# Mutating a minibinder against a PLAT domain-containing protein

Our target was a PLAT domain-containing protein from Corallincola.

Target sequence, possibly a single domain of the protein: MSVPITKVMLIVSTATEANADSDMFVELHIAGLSSAELPLAGTQGTSKVFEIPTSGELNLDQISPVDIELSVDGDAPSSFNAWLPGSCYVLGKGDSTDYQLLCAIPEWPSSIWFCADSNAHEDPPAFGGIVKLQMVLDAM

Starting minibinder: SELLDLLRDLADRLRRDGKIDQDELIDTLKEVAERIDGGDDSRAIRRLMAWLLYNYTGYRSDQADRILRV

Folding the sequences together gives this model.
């Protein structure tokens, strides 16, 4: 049954490791549709909940973790500003449905960091672009 | 901690009754997310949140099985 998604919930936390905290913005991408910039303001071990209204262009039965991506954005005055999530959950619902879990990453792997600078690299490796949640699941 | 107790109460009710109100679950998860402060129990809180989400939605995966074996 095709149920249009009208709301998405992103529950994301920041890991407790050193340097995991960030004041960047995160964007949620689902099947090529992007959210507004969502302020992390993430101290280690804290969480954020974002509720994101959607236009109904996507259906609940069309979405899997290969369709869900995160990216970060922020003006870093220094050469390296990084973020390591602790967990990430994406839920979706239609107007007349309960939330359904679209992707769950309860323990984000410490090998996948976000960074606003696409040239950031080793130890820890960081991604300056879009990160697909299926890739994160595969790395677990 | 107080946040763990909130989540444990929901978990106990879900185990006992086989269901809980989704609005109550979502509101509690939002409250926990807003109040979690990186203390010593933050990992346990996140794992129990995952347990609740998996058991409430019936979502099953290798990752969920690993978390739920605690």

Every structure and outcome here reflects how a computer model saw the interface, and none was measured in a lab.

## Trial 1

We began with D37T+Y56N+Q63M in the binder. Loop residue D37 grazed target Q44 and T46, Y56 on helix 3 grazed target D98, and Q63 on helix 4 rested on target M140.

The modelled interaction was about as strong as before, so the starting design remained the running best. The binder shifted, T37 brushed target G45, N56 made no lasting contact, and M63 settled on target L137, perhaps trading one contact for an equivalent.

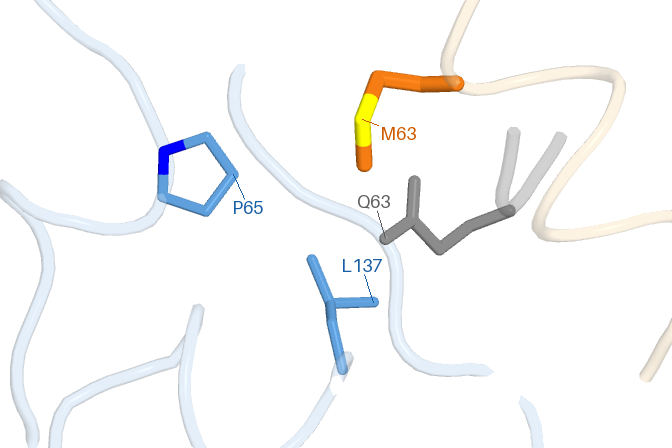
Q63M near target P65 and L137, with the old binder laid onto the new pose, the old side chain gray, the new one orange and target residues blue. Each close-up shows one of several predicted models, with close polar atoms joined by dashes; a bond that most other predictions lack is treated as absent in the text.

## Trial 2

Next came K30R+I36P+G38P. On helix 2, K30 lay against target V49 and formed a salt bridge with target E51. In the following loop, I36 touched target T46 and S47, while G38 skimmed target Q44 through T46.

This combination was predicted to destabilize the complex, and it was dropped. The binder could not be placed reliably, so we can only suspect that the prolines restricted the loop's backbone too much.

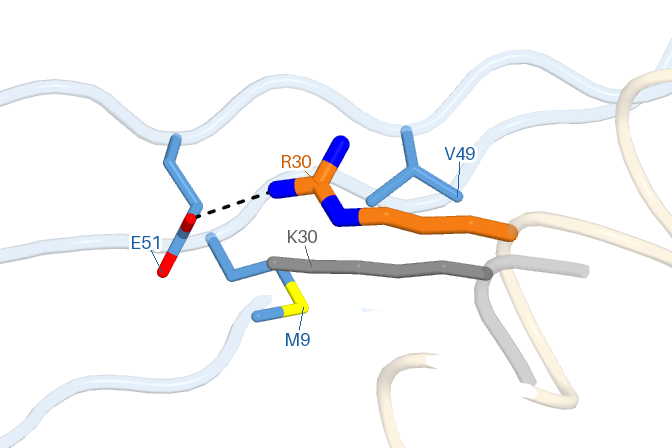
K30R beside target M9, V49 and E51.

## Trial 3

K30R+A50M+I67Q changed the same salt-bridging lysine, along with A50 on helix 3, which sat against target Y89, and I67 on helix 4, which met target P106.

The variant was expected to be a weaker binder than the running best, and it had no trustworthy pose. Methionine may have crowded the target's tyrosine, or polar glutamine may have been a poor partner for its proline.

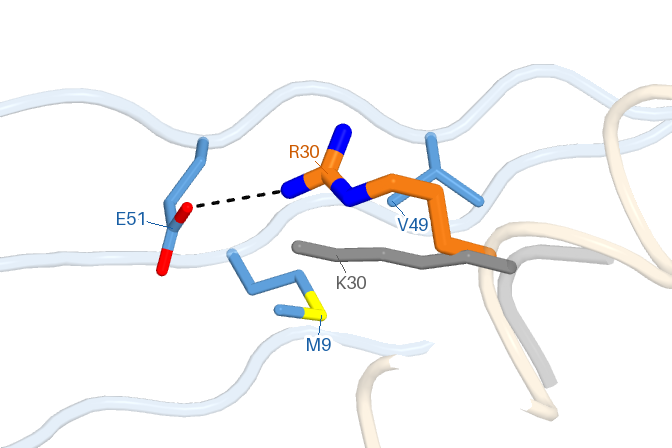
K30R with target M9, V49 and E51.

## Trial 4

What about A33L+R47E+Q63N? On helix 2, A33 lightly touched target S47 and V49. R47 on helix 3 paired with target E107, and Q63 leaned on target M140.

The modelled interaction got weaker, and the starting design stayed. No dependable pose emerged, although turning a positive residue negative beside a target glutamate would plausibly replace attraction with repulsion.

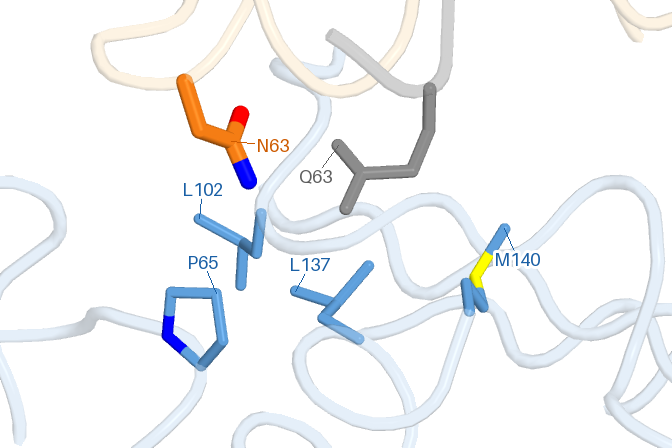
Q63N laid onto the earlier pose, near target P65, L102, L137 and M140.

## Trial 5

Then we had G39A+Y54I+I67V. Loop residue G39 had no consistent partner, Y54 on helix 3 lay across target L101, A104 and P106, and I67 also touched that proline.

These mutations were predicted to stabilize the complex and became part of the running best. A39 stayed free and I54 only grazed target L101, but V67 met both target A104 and P106. Binder R43 gained packing against target E107, and binder R46 against target G86 and S87, while binder Q63 left target M140. Smaller side chains may have let the helices seat better, though no single mutation can take the credit.

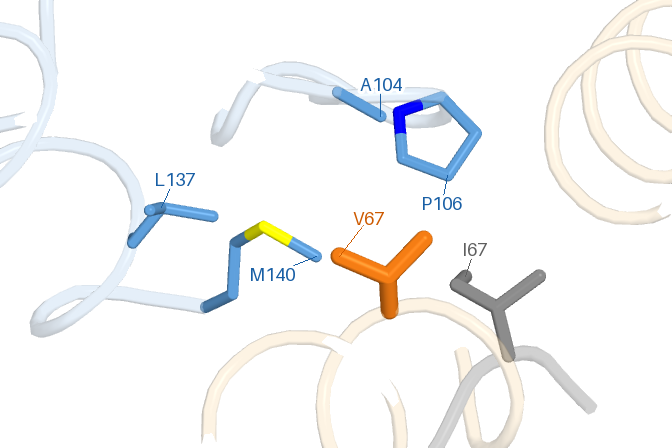
I67V near target A104, P106, L137 and M140, with the old binder laid onto the new pose.

## Trial 6

On that new background came K30E+I36P+D37V. K30 still paired with target E51, I36 rested on target T46, and D37 skimmed target G45 and T46.

The modelled interaction got much weaker. E30 kept touching target V49 but put a negative charge close to target E51, a likely source of repulsion. P36 made only faint contact, V37 lay against target G45, and binder R66 lost its salt bridge to target D138.

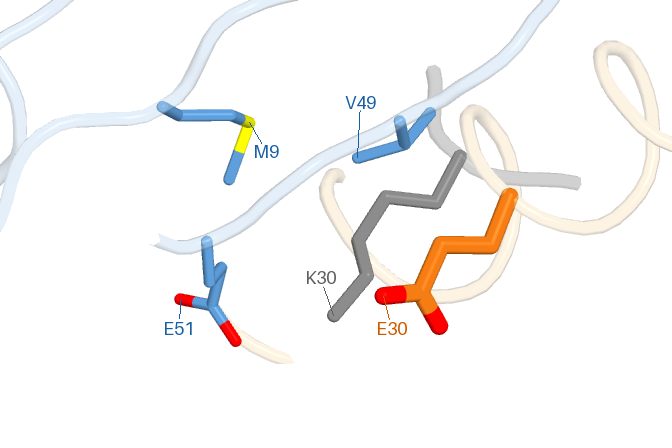
K30E beside target M9, V49 and E51.

## Trial 7

Now consider G38A+L53N+Q63A. G38 brushed target Q44 and G45, and L53 on helix 3 nestled against target Y89 and L101. Q63 hydrogen-bonded to target Q134 and touched target L137.

The result was expected to be a far weaker binder, with no reliable placement. My main suspect is L53N, because an amide is costly to bury against aromatic and aliphatic side chains, but it was not tested alone.

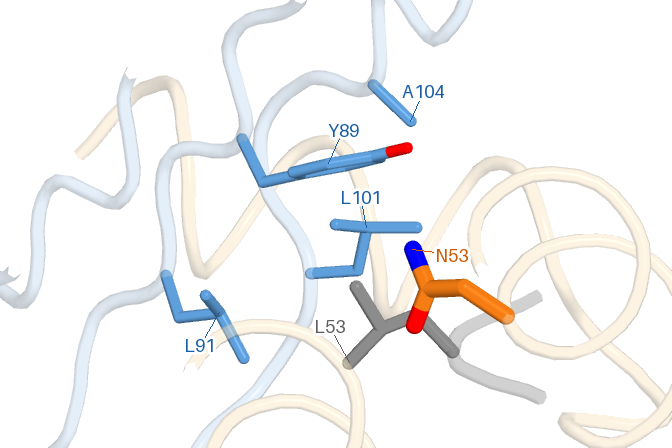
L53N laid onto the earlier pose, among target Y89, L91, L101 and A104.

## Trial 8

The next set was A33S+A50M+Y59F. A33 grazed target I11, S47 and V49, A50 sat against target Y89 and P106, and loop residue Y59 lay on target L101.

Together they were predicted to destabilize the complex severely, leaving the pose uncertain. As in trial 3, methionine may not have fitted where alanine's methyl group did.

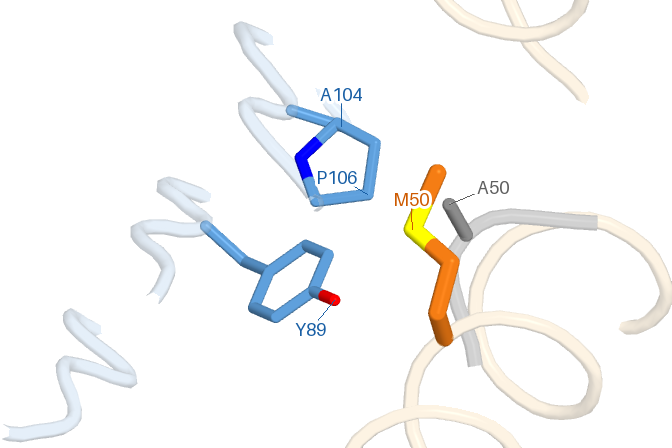
A50M beside target Y89, A104 and P106.

## Trial 9

K30R+I36P+Q63I revisited familiar ground: K30 at target V49 and E51, I36 at target T46, and Q63 at target Q134 and L137.

Here the modelled interaction became far weaker. R30 preserved the salt bridge, so a lost charge pair was not the explanation. P36 loosened its contact with target T46, and I63 kept target L137 but lost the hydrogen bond to target Q134. Proline at 36, shared with trials 2 and 6, looked like a recurring liability.

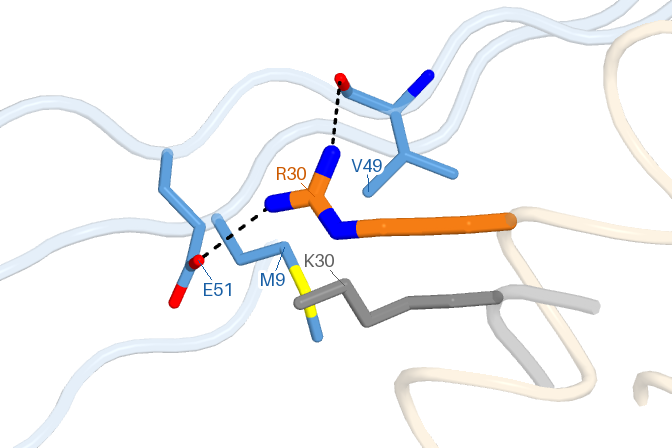
K30R and target M9, V49 and E51.

## Trial 10

Q22T+I36D+R43Y reached across the interface. Q22 on helix 2 lay against target D98 and Y99, hydrogen-bonding to the latter's backbone. I36 touched target T46, and R43 on helix 3 formed a salt bridge with target E107.

This design was expected to be a weaker binder. In a shifted pose, T22 bonded to target D98 instead, while D36 and Y43 made only glancing contacts. Binder R46 also lost its hydrogen bonds to target Y89 and P106. These polar losses probably outweighed the contacts gained elsewhere.

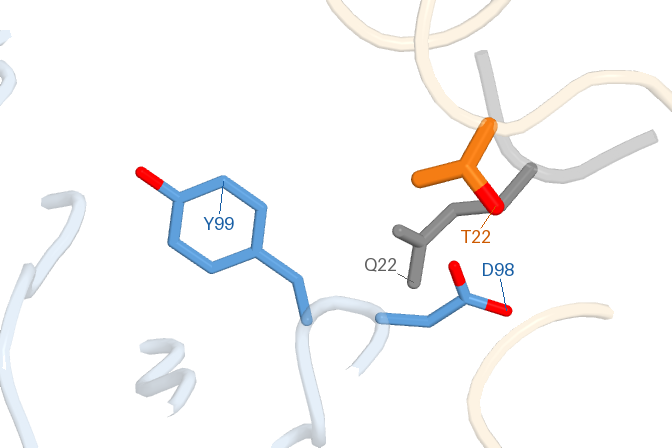
Q22T beside target D98 and Y99.

## Trial 11

Next was R46G+Y56F+Q63Y. R46 on helix 3 stretched over target G86 and S87 and hydrogen-bonded to target Y89 and the backbone of target P106. Y56 bonded to target D98, and Q63 to target Q134.

The mutations were predicted to destabilize the complex. G46 retained only its backbone bond to target Y89, and F56 lost its hydrogen bond. Y63 touched target Q134 and L137 and bonded to target D138, apparently too little to make up for the missing arginine. Glycine may also have loosened the helix.

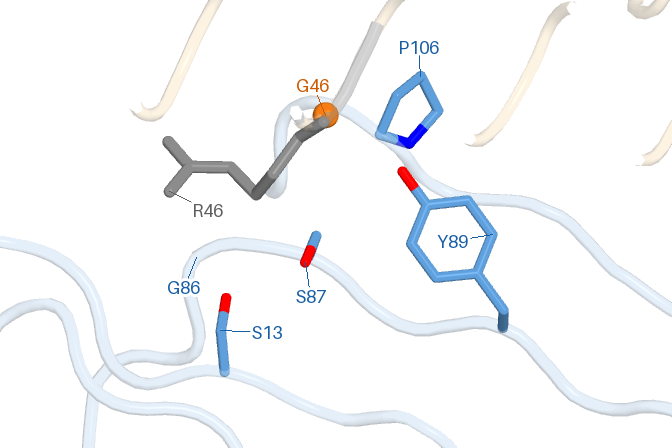
R46G among target S13, G86, S87, Y89 and P106.

## Trial 12

Before R47I+Q63V+R66F, R47 only brushed target Y89 and P106. On helix 4, Q63 and R66 both touched target L137, with Q63 bonding to target Q134 and R66 pairing with target E-like acidic residue D138.

The modelled interaction weakened. I47 grazed target E107, V63 grazed target A104, and F66 found no stable partner. The likely cost was giving up polar bonds without getting close hydrophobic contact in return.

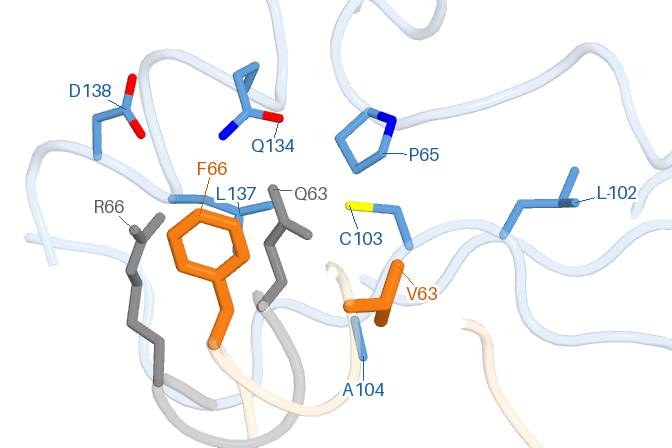
Q63V+R66F near target A104, Q134, L137 and D138.

## Trial 13

K30E+D37V+R60E altered the partner of target E51, the aspartate skimming target G45 and T46, and a loop arginine with no regular contact.

A much weaker binder was expected, and no convincing pose was found. Repulsion between binder E30 and target E51 would fit trial 6, but both trials also contained D37V, so we cannot separate the two.

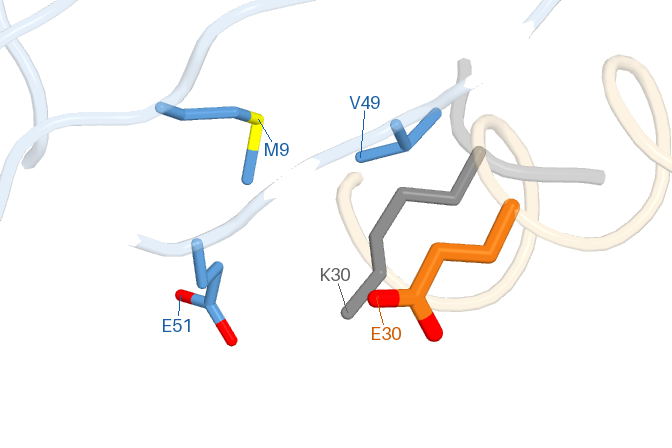
K30E with target M9, V49 and E51.

## Trial 14

Then came I36M+Y56F+V70Q. I36 rested on target T46, Y56 hydrogen-bonded to target D98, and the terminal V70 had no lasting contact.

The modelled interaction got stronger, making this the running best. M36 lay against target S47, and binder G38 gained a backbone-to-backbone hydrogen bond with target G45. F56 had no steady partner, while Q70 brushed target E107 and M140. Flexible, unbranched methionine may have helped the loop align with the target strand, though its effect was not isolated.

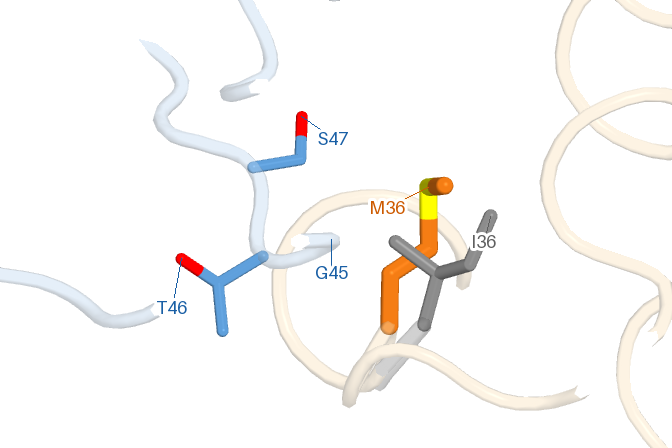
I36M beside target G45, T46 and S47.

## Trial 15

That design then received D9A+E34D+D37V. Neither D9 on helix 1 nor E34 on helix 2 consistently touched the target, and D37 only skimmed target Q44 through T46.

The set was predicted to destabilize the complex greatly. The contacts did not explain this: A9 stayed free, D34 grazed target V49, and V37 grazed target G45 and T46. Notice, though, that D37V had again accompanied a large loss, whereas polar threonine was tolerated in trial 1.

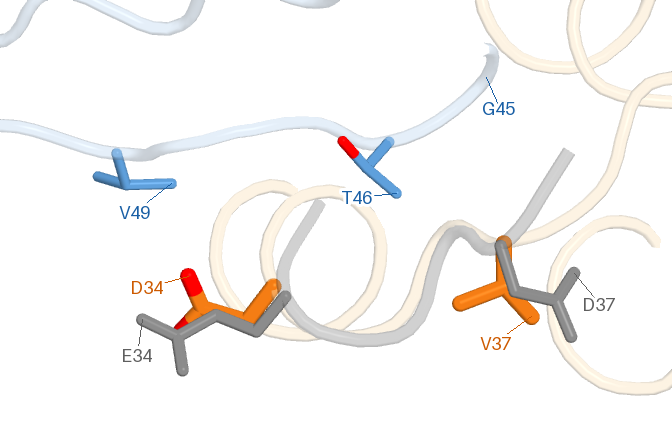
E34D+D37V near target G45, T46 and V49.

## Trial 16

How about G38P+M49V+Q63V? G38 held the backbone bond to target G45, M49 on helix 3 touched target I11 and Y89, and Q63 lay on target L137.

Predicted stability was essentially unchanged, and the running best stayed. P38 gave up the bond and met target T43, V49 only brushed target Y89, and V63 moved to target P106. Gains elsewhere, including binder L53 against target I11, may have offset the losses.

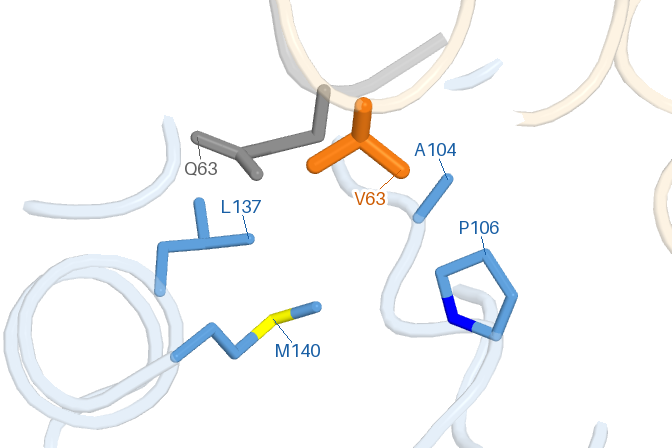
Q63V near target A104, P106, L137 and M140, with the old binder laid onto the new pose.

## Trial 17

Q22L+I26T+R66A followed. Q22 hydrogen-bonded to the backbone of target Y99, its helix 2 neighbour I26 sat against target M9 and Y99, and R66 bonded to the backbone of target L137.

The variant was expected to bind far more weakly and could not be positioned with confidence. Leucine and alanine side chains cannot form hydrogen bonds, and threonine offers less hydrophobic surface than isoleucine, so any of them could have contributed.

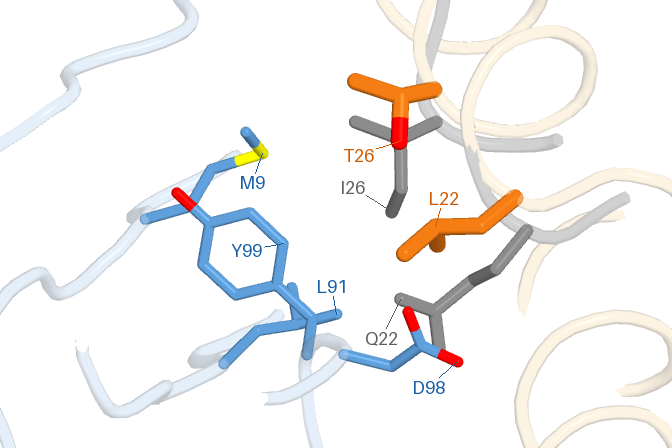
Q22L+I26T laid onto the earlier pose, near target M9, L91, D98 and Y99.

## Trial 18

With A50K+V67I+Q70D, we returned to the alanine against target Y89 and P106. V67 touched that same proline, and Q70 grazed target E107 and M140.

The modelled interaction got much weaker, with no credible pose. Since isoleucine at 67 had been accommodated in the starting design, a long, charged lysine in alanine's place seemed the likelier cause. D70 might also have repelled target E107.

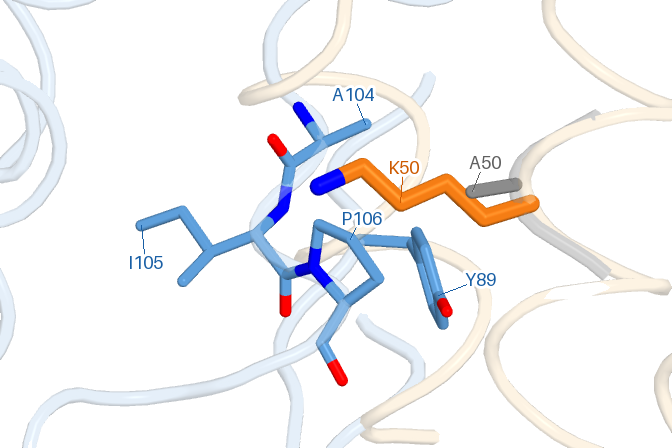
A50K laid onto the earlier pose, among target Y89, A104, I105 and P106.

## Trial 19

In Y59I+R60F+Q70L, the outgoing Y59 lay against target L101 and C103, R60 had no regular partner, and Q70 lightly touched target E107 and M140.

These mutations were predicted to destabilize the complex and were not kept. I59 held only target L101, and binder M49 lost target I11, yet L70 settled against target P106, E107 and M140. F60 stayed free. Losing the tyrosine may have mattered, but these mixed contacts gave no clear explanation.

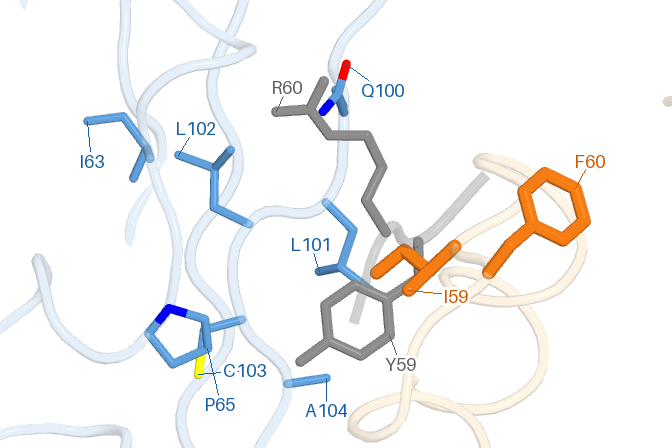
Y59I+R60F with target P65, Q100, L101, L102 and C103.

## What the predictions favored

The overall best came from trial 14: SELLDLLRDLADRLRRDGKIDQDELIDTLKEVAERMDGADDSRAIRRLMAWLLINFTGYRSDQADRVLRQ

It carried G39A+Y54I+I67V and I36M+Y56F+V70Q, and was expected to be a far stronger binder than the start, although its interface was predicted with only moderate confidence.

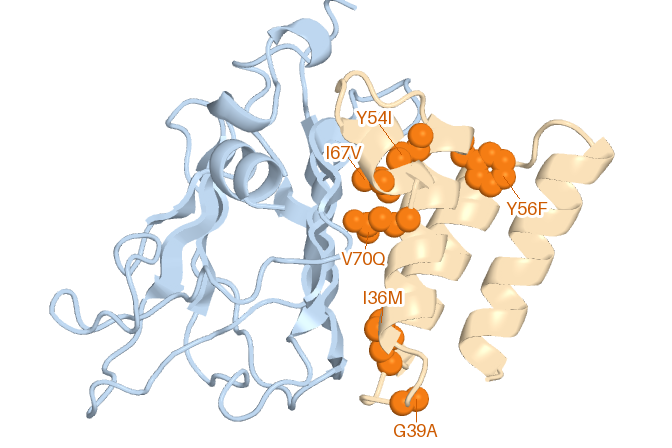
The final complex, with the target pale blue, the binder pale orange and side chains that differ from the start as orange spheres.

So what did this target want? Mutations always came in groups, so each preference is an inference. At the centre, the predictions favored nonpolar contact with target Y89, L101 and P106: a small alanine at binder position 50, leucine at 53, tyrosine at 59 and a compact valine at 67. Binder I26 added hydrophobic contact with target M9 and Y99.

Around that centre, they favored positive side chains facing the target's acids, with binder K30 at target E51 and binder R43 and R47 at target E107. Long polar side chains at binder Q22, R46 and R66 supplied hydrogen bonds to the target's backbone. In the binder loop beside target G45 through S47, the best design had methionine at 36 and a polar residue at 37, while position 63 on helix 4 seemed more forgiving.

The predictions disfavored designs with glutamate at binder position 30 or 47, bulk at 50, polar replacements at 26 or 53, proline or aspartate at 36, or valine at 37, as well as those that gave up Q22 or the interface arginines.